# Side-chain replacements in a nanobody against the molybdopterin synthase sulfur carrier subunit

The starting design was a 125-residue nanobody set against the molybdopterin synthase sulfur carrier subunit, with all three CDR loops touching the target. Structures and effects on binding alike were computed, and are best read as plausible estimates rather than measurements.

Target: MSINVLFFARYSEAVGWDSLEVEGDFATVEDLRKTLAADPGFEVLNETSLMCARNQELCNLDEPLQAGDEVAFFPPVTGG

Starting design: QVQLQESGGGLVQAGGSLRLSCAASGRTYAIRVMGWFRQAPGKEREFVAAIHTIYVASKYVDSVKGRFTISRDNSKNTVYLEMNSLKPEDTAVYYCGAAYHPSSGVERPVPYDYWGQGTQVTVSS

Here is the predicted structure of the unmutated complex.
């Protein structure tokens, strides 16, 4: 399945990309997260404070995925 | 121990097209990012485009969006830059860079571990 992945704020700076398309077999957002986090340069996705959204709606890491979904990873907003 | 060799530069009239190639050899399996930078005389090397070698991801400087396309052929360890609608402002030496992981972002030259010798692109008006 193909998933569109977005990174915001300091996560985009840390990984070097605003977005990427990932091909793989992912049952949940967590499966996607851990696959990416294992690759060099994506270690920031291991932060316990990491937030995520599926198709522009906030979700937990156990959120089920479907082909063509958009998943965003981002840090919590500080100060606001 | 990665060697990069650019090719495909030349002289072209404004509005024309060129395709640059960057062939990588050596220990290429750990390279995650390849990018194109350019340097005009008296200027700093500036970012043009970058591509991830595993995921489908590319990035362009705003001035080339819609005109340039970066692509890769992993079976040949080669990255291409197709340049269309060329302008005199695109005149520069084009350098290919490769990185295991550019920790400060793909558009900065410092994190790139390897560089080619460059290929001249000249766009006449």
């Amino acid at each position: 399945m193909s998933i569109n992945v977005l990174f915001f704020a300091r996560y985009s700076e840390a990984v070097g990309w605003d977005s990427l398309e990932v091909e793989g077999d992912f049952a949940t957002v967590e499966d996607l997260r851990k696959t990416l986090a294992a690759d060099p340069g994506f270690e920031v996705l291991n932060e316990t404070s990491l937030m995520c959204a599926r198709n522009q709606e906030l979700c937990n890491l156990d959120e089920p995925l479907q082909a063509g979904d958009e998943v965003a990873f981002f840090p919590p907003v500080t100060g606001g | 121990q990665v060697q990069l060799q650019e090719s495909g530069g030349g002289l072209v009239q404004a509005g024309g097209s060129l395709r640059l190639s960057c062939a990588a050899s050596g220990r290429t399996y750990a390279i995650r990012v390849m990018g194109w930078f350019r340097q005009a005389p008296g200027k700093e090397r500036e970012f043009v485009a970058a591509i991830h070698t595993i995921y489908v991801a590319s990035k362009y400087v705003d001035s080339v969006k819609g005109r340039f396309t970066i692509s890769r052929d992993n079976s040949k360890n080669t990255v291409y830059l197709e340049m269309n609608s060329l302008k005199p402002e695109d005149t520069a030496v084009y350098y290919c860079g490769a990185a295991y992981h550019p920790s400060s972002g793909v558009e900065r030259p410092v994190p790139y571990d390897y560089w080619g010798q460059g290929t001249q692109v000249t766009v006449s008006s």

Numbering runs sequentially along each chain and follows no antibody scheme. The binder's Val33, His52, Ala57 and Val106 gathered around Trp17 in a target loop. Binder Tyr55 lay against target Leu20, Val22, Leu36, Asp39 and Phe42, and Val56 formed a backbone hydrogen bond with Glu21 in a target strand. Binder Arg32 made a salt bridge with target Asp39, and His101 rested on target Gly41. Each mutant was made from the working design, the best up to that point, and compared with it.

Mutant 1. A50L+S103W enlarged a CDR2 residue that grazed target Trp17 and a CDR3 residue that grazed target Glu13. Predicted affinity fell. Leu50 pressed against Trp17, but binder Val33 and Val106 lost their hold on that ring, and Trp103 found no stable partner. The leucine may simply have displaced its neighbours.

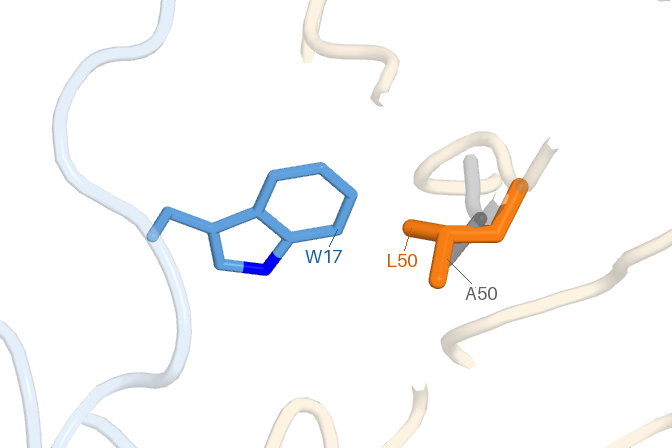
A50L beside target Trp17, with the old side chain gray, the new one orange and target residues blue. Each close-up shows one of several predicted models, with close polar atoms joined by dashes; the text follows the consensus of the predictions, so the two can differ.

Mutant 2. Y55T+S58R, both in CDR2, replaced the tyrosine on the target's Leu20–Phe42 patch and a serine that brushed target Trp17. Computed binding was much lower, and no reliable pose emerged. Threonine is probably too short to cover this largely hydrophobic surface, although the arginine may have contributed.

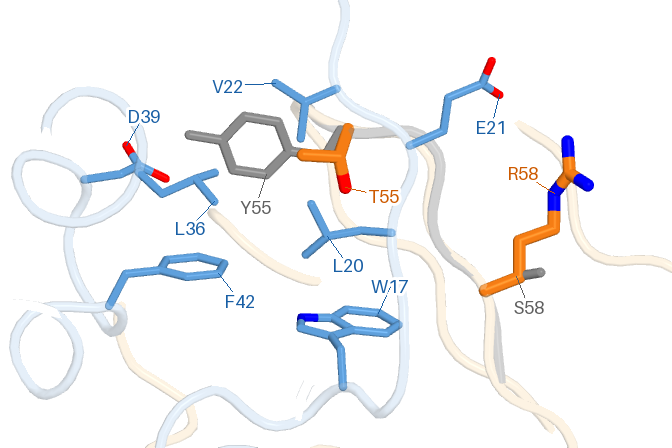
Y55T+S58R laid onto the earlier pose, near target Trp17, Leu20, Val22 and Phe42.

Mutant 3. A57W+H101N altered the alanine against target Trp17 and Leu20 and the histidine on target Gly41. The mutant was predicted to bind far worse than the working design and could not be placed with confidence. An indole may not fit where a methyl group had sat, but the replacements were not separated.

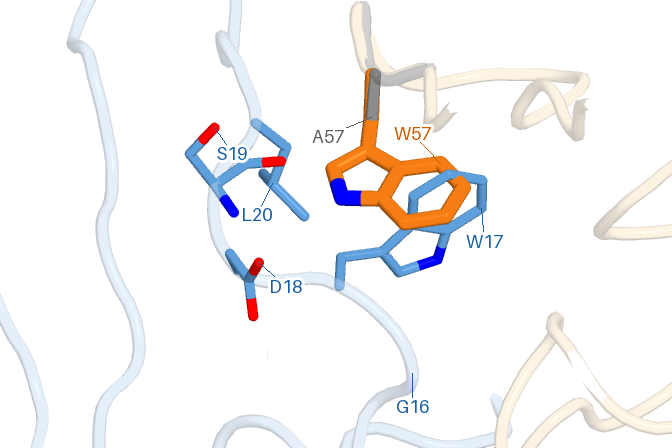
A57W laid onto the earlier pose, near target Trp17 and Leu20.

Mutant 4. A57P changed that same alanine, beside target Trp17 and Leu20, on its own. The predicted verdict was strongly unfavorable, with no dependable pose. Proline restricts the backbone and may have distorted the stretch where binder Val56 paired with target Glu21.

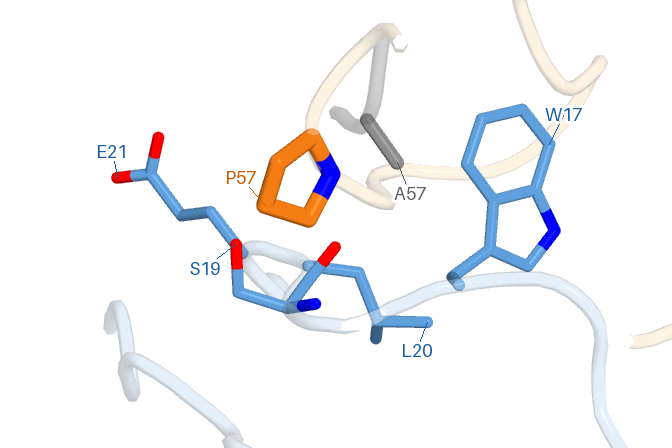
A57P laid onto the earlier pose, near target Trp17, Leu20 and Glu21.

Mutant 5. R32L+V33A replaced the CDR1 residues that met target Asp39 and Trp17, respectively. Modelled affinity dropped steeply, and the binder's position became uncertain. Leucine cannot form a salt bridge and alanine offers the ring less surface, so either loss could have mattered.

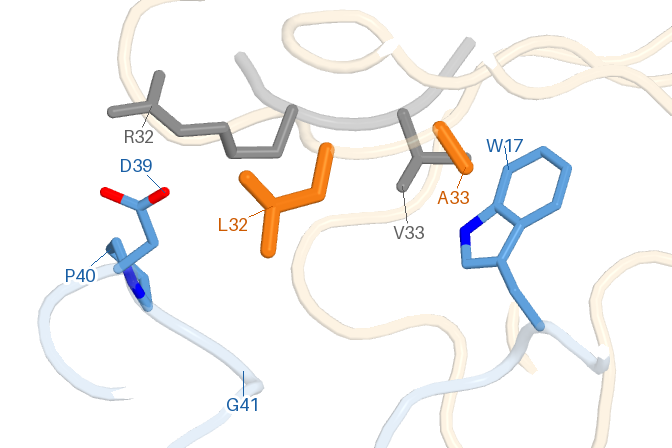
R32L+V33A with target Trp17 and Asp39.

Mutant 6. H101R replaced the CDR3 histidine resting on target Gly41. Predicted binding was higher, and the mutant became the working design. Arg101 formed a salt bridge with target Glu43, presumably because its longer, positively charged side chain could reach the acid.

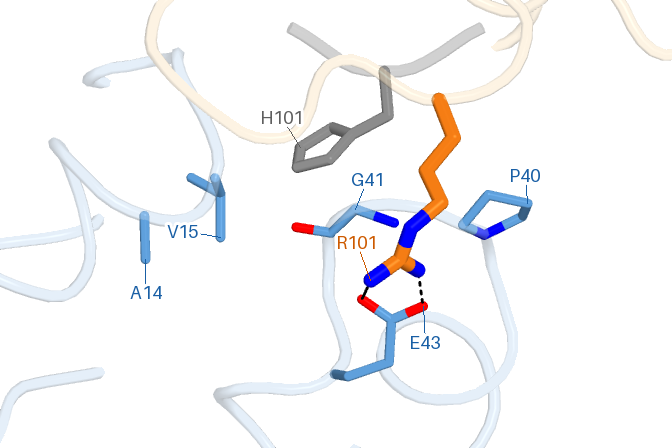
H101R with target Gly41 and Glu43.

Mutant 7. S104G removed a CDR3 side chain that had no lasting contact with the target. The mutant was expected to bind about as well as the working design and was not kept. Glycine likewise found no partner, suggesting that the serine had contributed little.

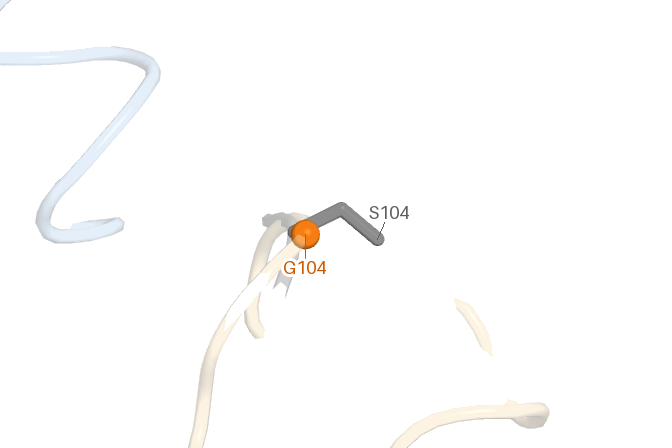
S104G, with no target residue close enough to be drawn.

Mutant 8. I51L+A57W changed a CDR2 isoleucine at the edge of target Trp17 and the alanine against Trp17 and Leu20. The computed verdict was heavily unfavorable, and no trustworthy pose was found. Tryptophan at 57 had now failed with two different partners, pointing to crowding without proving it.

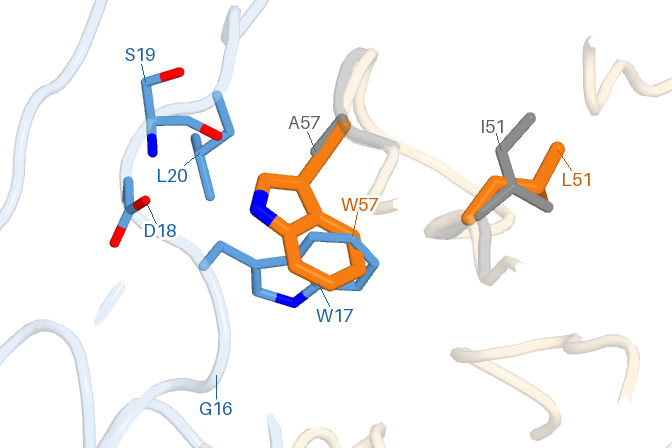
I51L+A57W laid onto the earlier pose, near target Trp17 and Leu20.

Mutant 9. A50F+Y55P replaced the alanine grazing target Trp17 and the tyrosine on the hydrophobic patch, which in the working design also hydrogen-bonded to target Asp39. Predicted affinity fell sharply, leaving no credible pose. Proline could supply neither the aromatic surface nor the hydroxyl, and phenylalanine may have crowded Trp17.

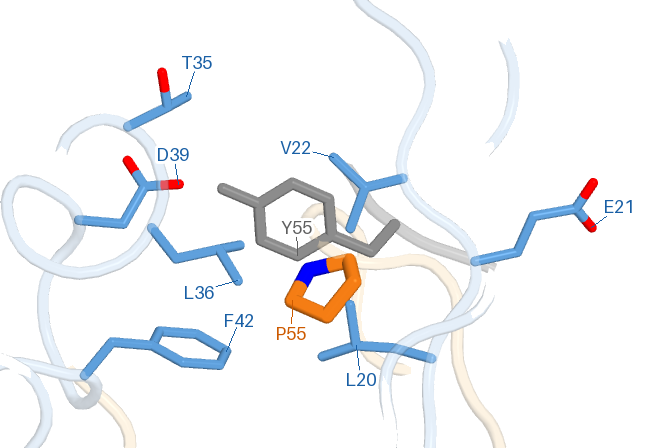
Y55P laid onto the earlier pose, near target Leu20, Val22, Asp39 and Phe42.

Mutant 10. A57V added two methyl groups to the residue against target Trp17 and Leu20. Modelled binding was far lower. Val57 touched the same two residues, so the contacts did not explain the loss. Taken with the proline and tryptophan mutants, it suggested little room beyond alanine.

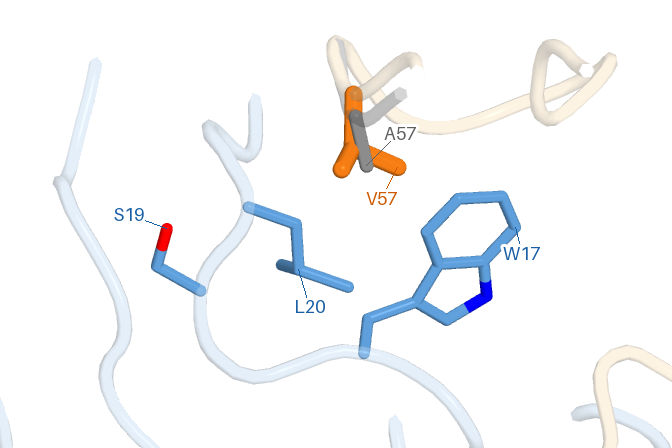
A57V with target Trp17 and Leu20.

Mutant 11. R32S replaced only the arginine paired with target Asp39. The mutant was predicted to bind worse than the working design. Ser32 merely brushed target Pro40, and the missing salt bridge was the likely cost.

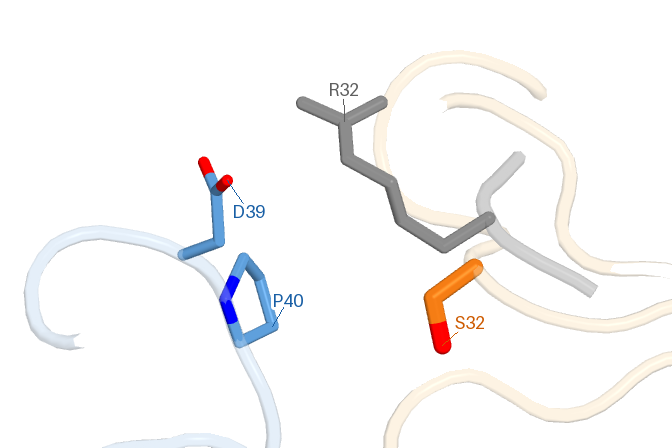
R32S with target Asp39 and Pro40.

Mutant 12. P102R replaced a CDR3 proline in light contact with target Gly41. The predicted verdict was unfavorable. Arg102 skimmed target Val15, Pro40 and Gly41, while binder Ser104 settled against target Ala14. Unlike Arg101, this arginine found no acidic partner, which may have left its bulk and charge uncompensated.

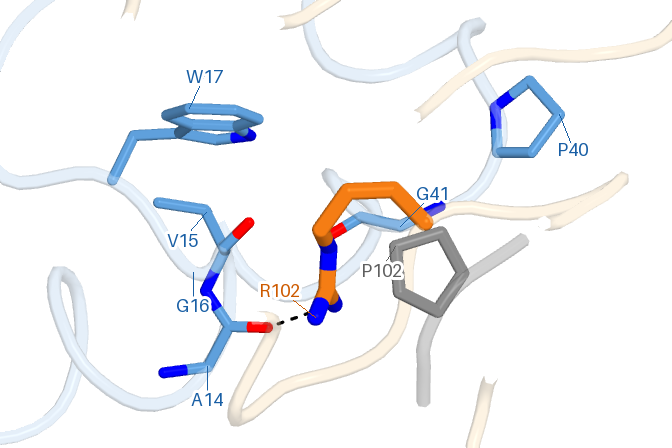
P102R with target Val15, Pro40 and Gly41.

Mutant 13. Y55R+S58Y replaced the tyrosine on the hydrophobic patch and the serine near target Trp17. Computed affinity declined greatly, and the pose shifted. Arg55 made a salt bridge with target Asp39 and a hydrogen bond to the Thr35 backbone, while Tyr58 bonded to target Glu21 and Glu23. However, position 55 left the hydrophobic residues, binder His52 left Trp17, and Val56 lost its pairing with Glu21. The new polar contacts apparently could not repay these losses.

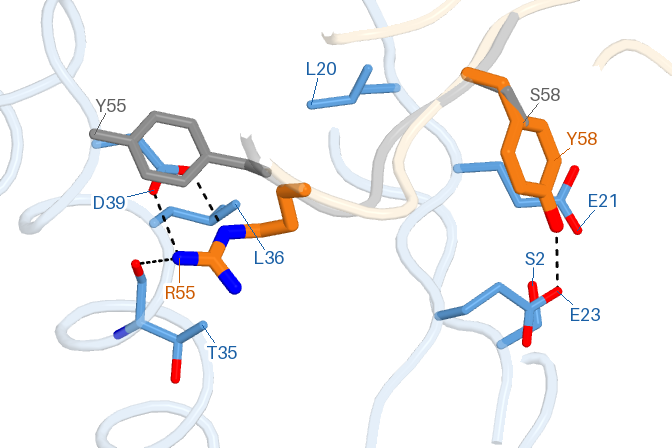
Y55R+S58Y with the old binder laid onto the new pose, near target Glu21, Glu23, Thr35 and Asp39.

Mutant 14. R32L+G105P changed the arginine paired with target Asp39 and a CDR3 glycine lightly touching target Glu13 and Gly16. Expected binding was much lower, with no convincing pose. The salt bridge was again forfeited, and proline may also have strained the loop.

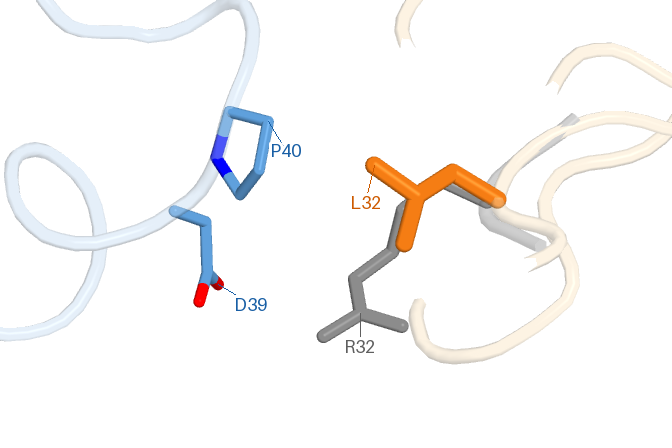
R32L with target Asp39 and Pro40.

Mutant 15. Y100T+S104G shrank a CDR3 tyrosine that grazed target Pro40 and the serine that lacked a partner. The mutant was predicted to bind better than the working design and took its place. Thr100 still only grazed Pro40, but Gly104 made a backbone hydrogen bond with target Ala14, while binder Arg101 lost its salt bridge to Glu43. Since S104G alone had been neutral, Y100T or the combination probably let the loop settle differently.

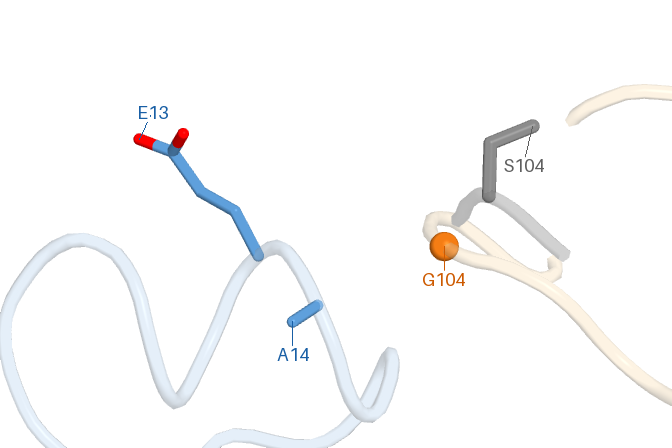
S104G with target Glu13 and Ala14.

Mutant 16. R32G+I54L replaced the arginine paired with target Asp39 and a CDR2 isoleucine with no persistent contact. The modelled verdict was strongly unfavorable. Gly32 held nothing, and Leu54 only brushed Asp39. Binder Arg101 regained target Glu43, but Tyr55 no longer lay against Asp39, and Pro102 and Gly104 lost target Pro40 and Ala14, respectively. Removing Arg32 may have loosened this whole side of the interface.

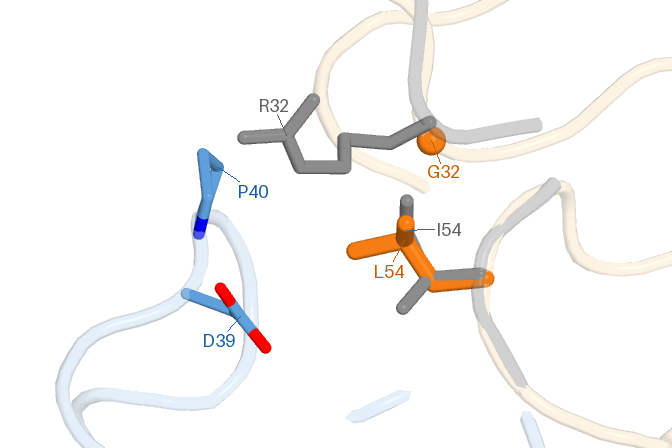
R32G+I54L with target Asp39 and Pro40.

Mutant 17. V56I lengthened the CDR2 residue that lay against target Glu21 and bonded to its backbone. Predicted affinity stayed roughly level, and the working design was retained. Ile56 kept both contacts, as would be expected if the main chain did most of the work.

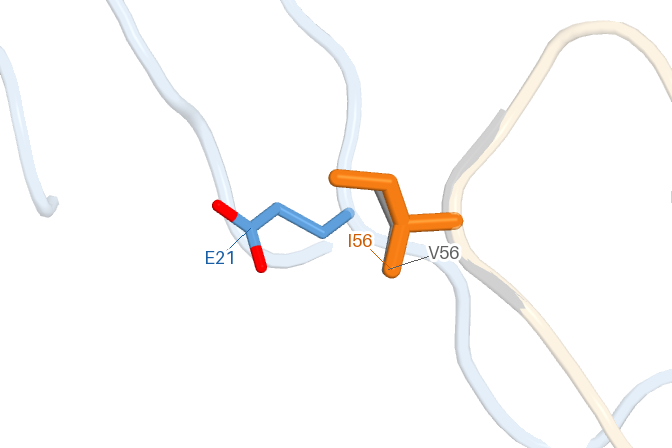
V56I with target Glu21.

Mutant 18. Y55F+P102A removed the hydroxyl bonded to target Asp39 and the proline now resting on target Pro40. Computed binding was far lower. Phe55 covered the same patch without the hydrogen bond, and Ala102 only skimmed target Val15, Gly16 and Trp17. Binder Arg101 recovered Glu43, but Lys59 and Gly104 lost their bonds to the backbone of target Gly16 and Ala14, respectively. The hydroxyl may have helped to position the binder, though it was not tested alone.

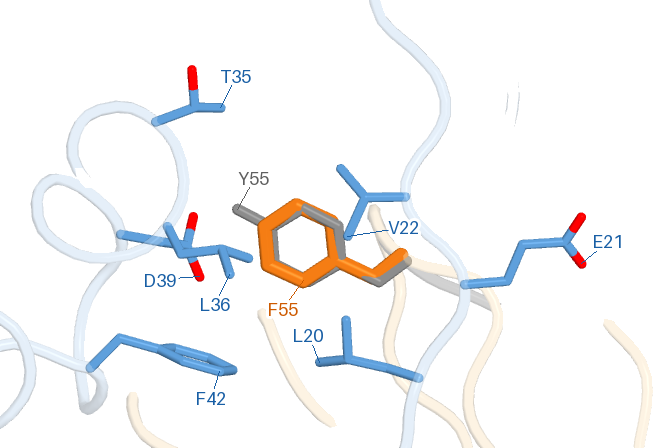
Y55F with target Leu20, Val22, Leu36, Asp39 and Phe42.

Mutant 19. P102A+V106M replaced the CDR3 residues resting on target Pro40 and Trp17, respectively. The mutant was predicted to bind better and became the working design. Ala102 formed a backbone hydrogen bond with Pro40 and nestled against target Phe42, while binder Arg101 lay along Pro40 and Gly41 and regained Glu43. Met106 made no lasting contact. Alanine has the backbone NH that proline lacks, a plausible source of the gain, yet it had not made this bond in mutant 18, so context evidently mattered.

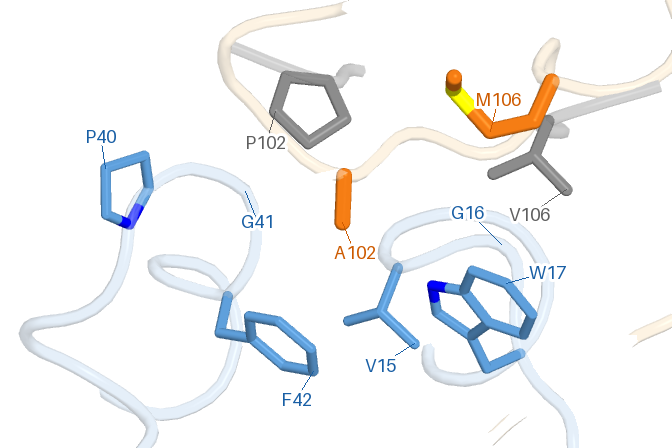
P102A+V106M with target Trp17, Pro40, Gly41 and Phe42.

This last mutant was the best overall, carrying Y100T+H101R+P102A+S104G+V106M, all in CDR3. It was predicted to bind far better than the starting design, with a confidently modelled interface in which binder Ser103 and Gly104 also bonded to the target backbone from Glu13 to Val15.

Final design: QVQLQESGGGLVQAGGSLRLSCAASGRTYAIRVMGWFRQAPGKEREFVAAIHTIYVASKYVDSVKGRFTISRDNSKNTVYLEMNSLKPEDTAVYYCGAATRASGGMERPVPYDYWGQGTQVTVSS

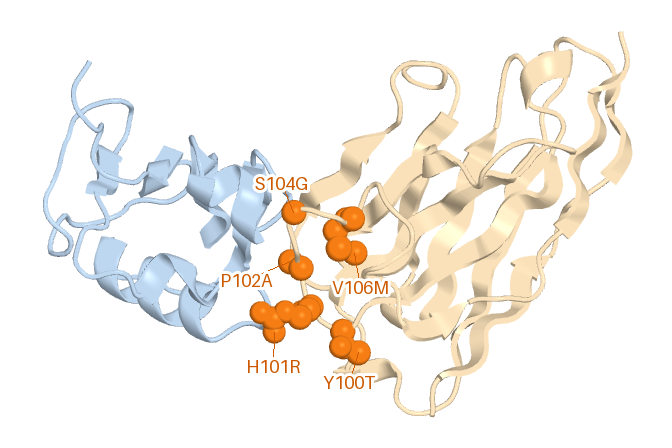
The final complex, with the target pale blue, the binder pale orange and the side chains that differ from the start as orange spheres.

Against this target, the predictions favored a binder with tyrosine at 55, its ring on the target's Leu20, Val22, Leu36 and Phe42 and its hydroxyl available to Asp39. They favored Val33, His52 and a small Ala57 around target Trp17, and arginines at 32 and 101 facing target Asp39 and Glu43. Binder position 56 paired with Glu21 through its backbone and accepted valine or isoleucine. In CDR3, small residues at 102 to 104 accompanied backbone bonds to target Pro40 and Glu13 to Val15. The changes to avoid, on these predictions, were enlarging Ala57, giving up Arg32 or Tyr55, placing arginine at 102 and, less certainly, adding bulk at 50 or proline at 105.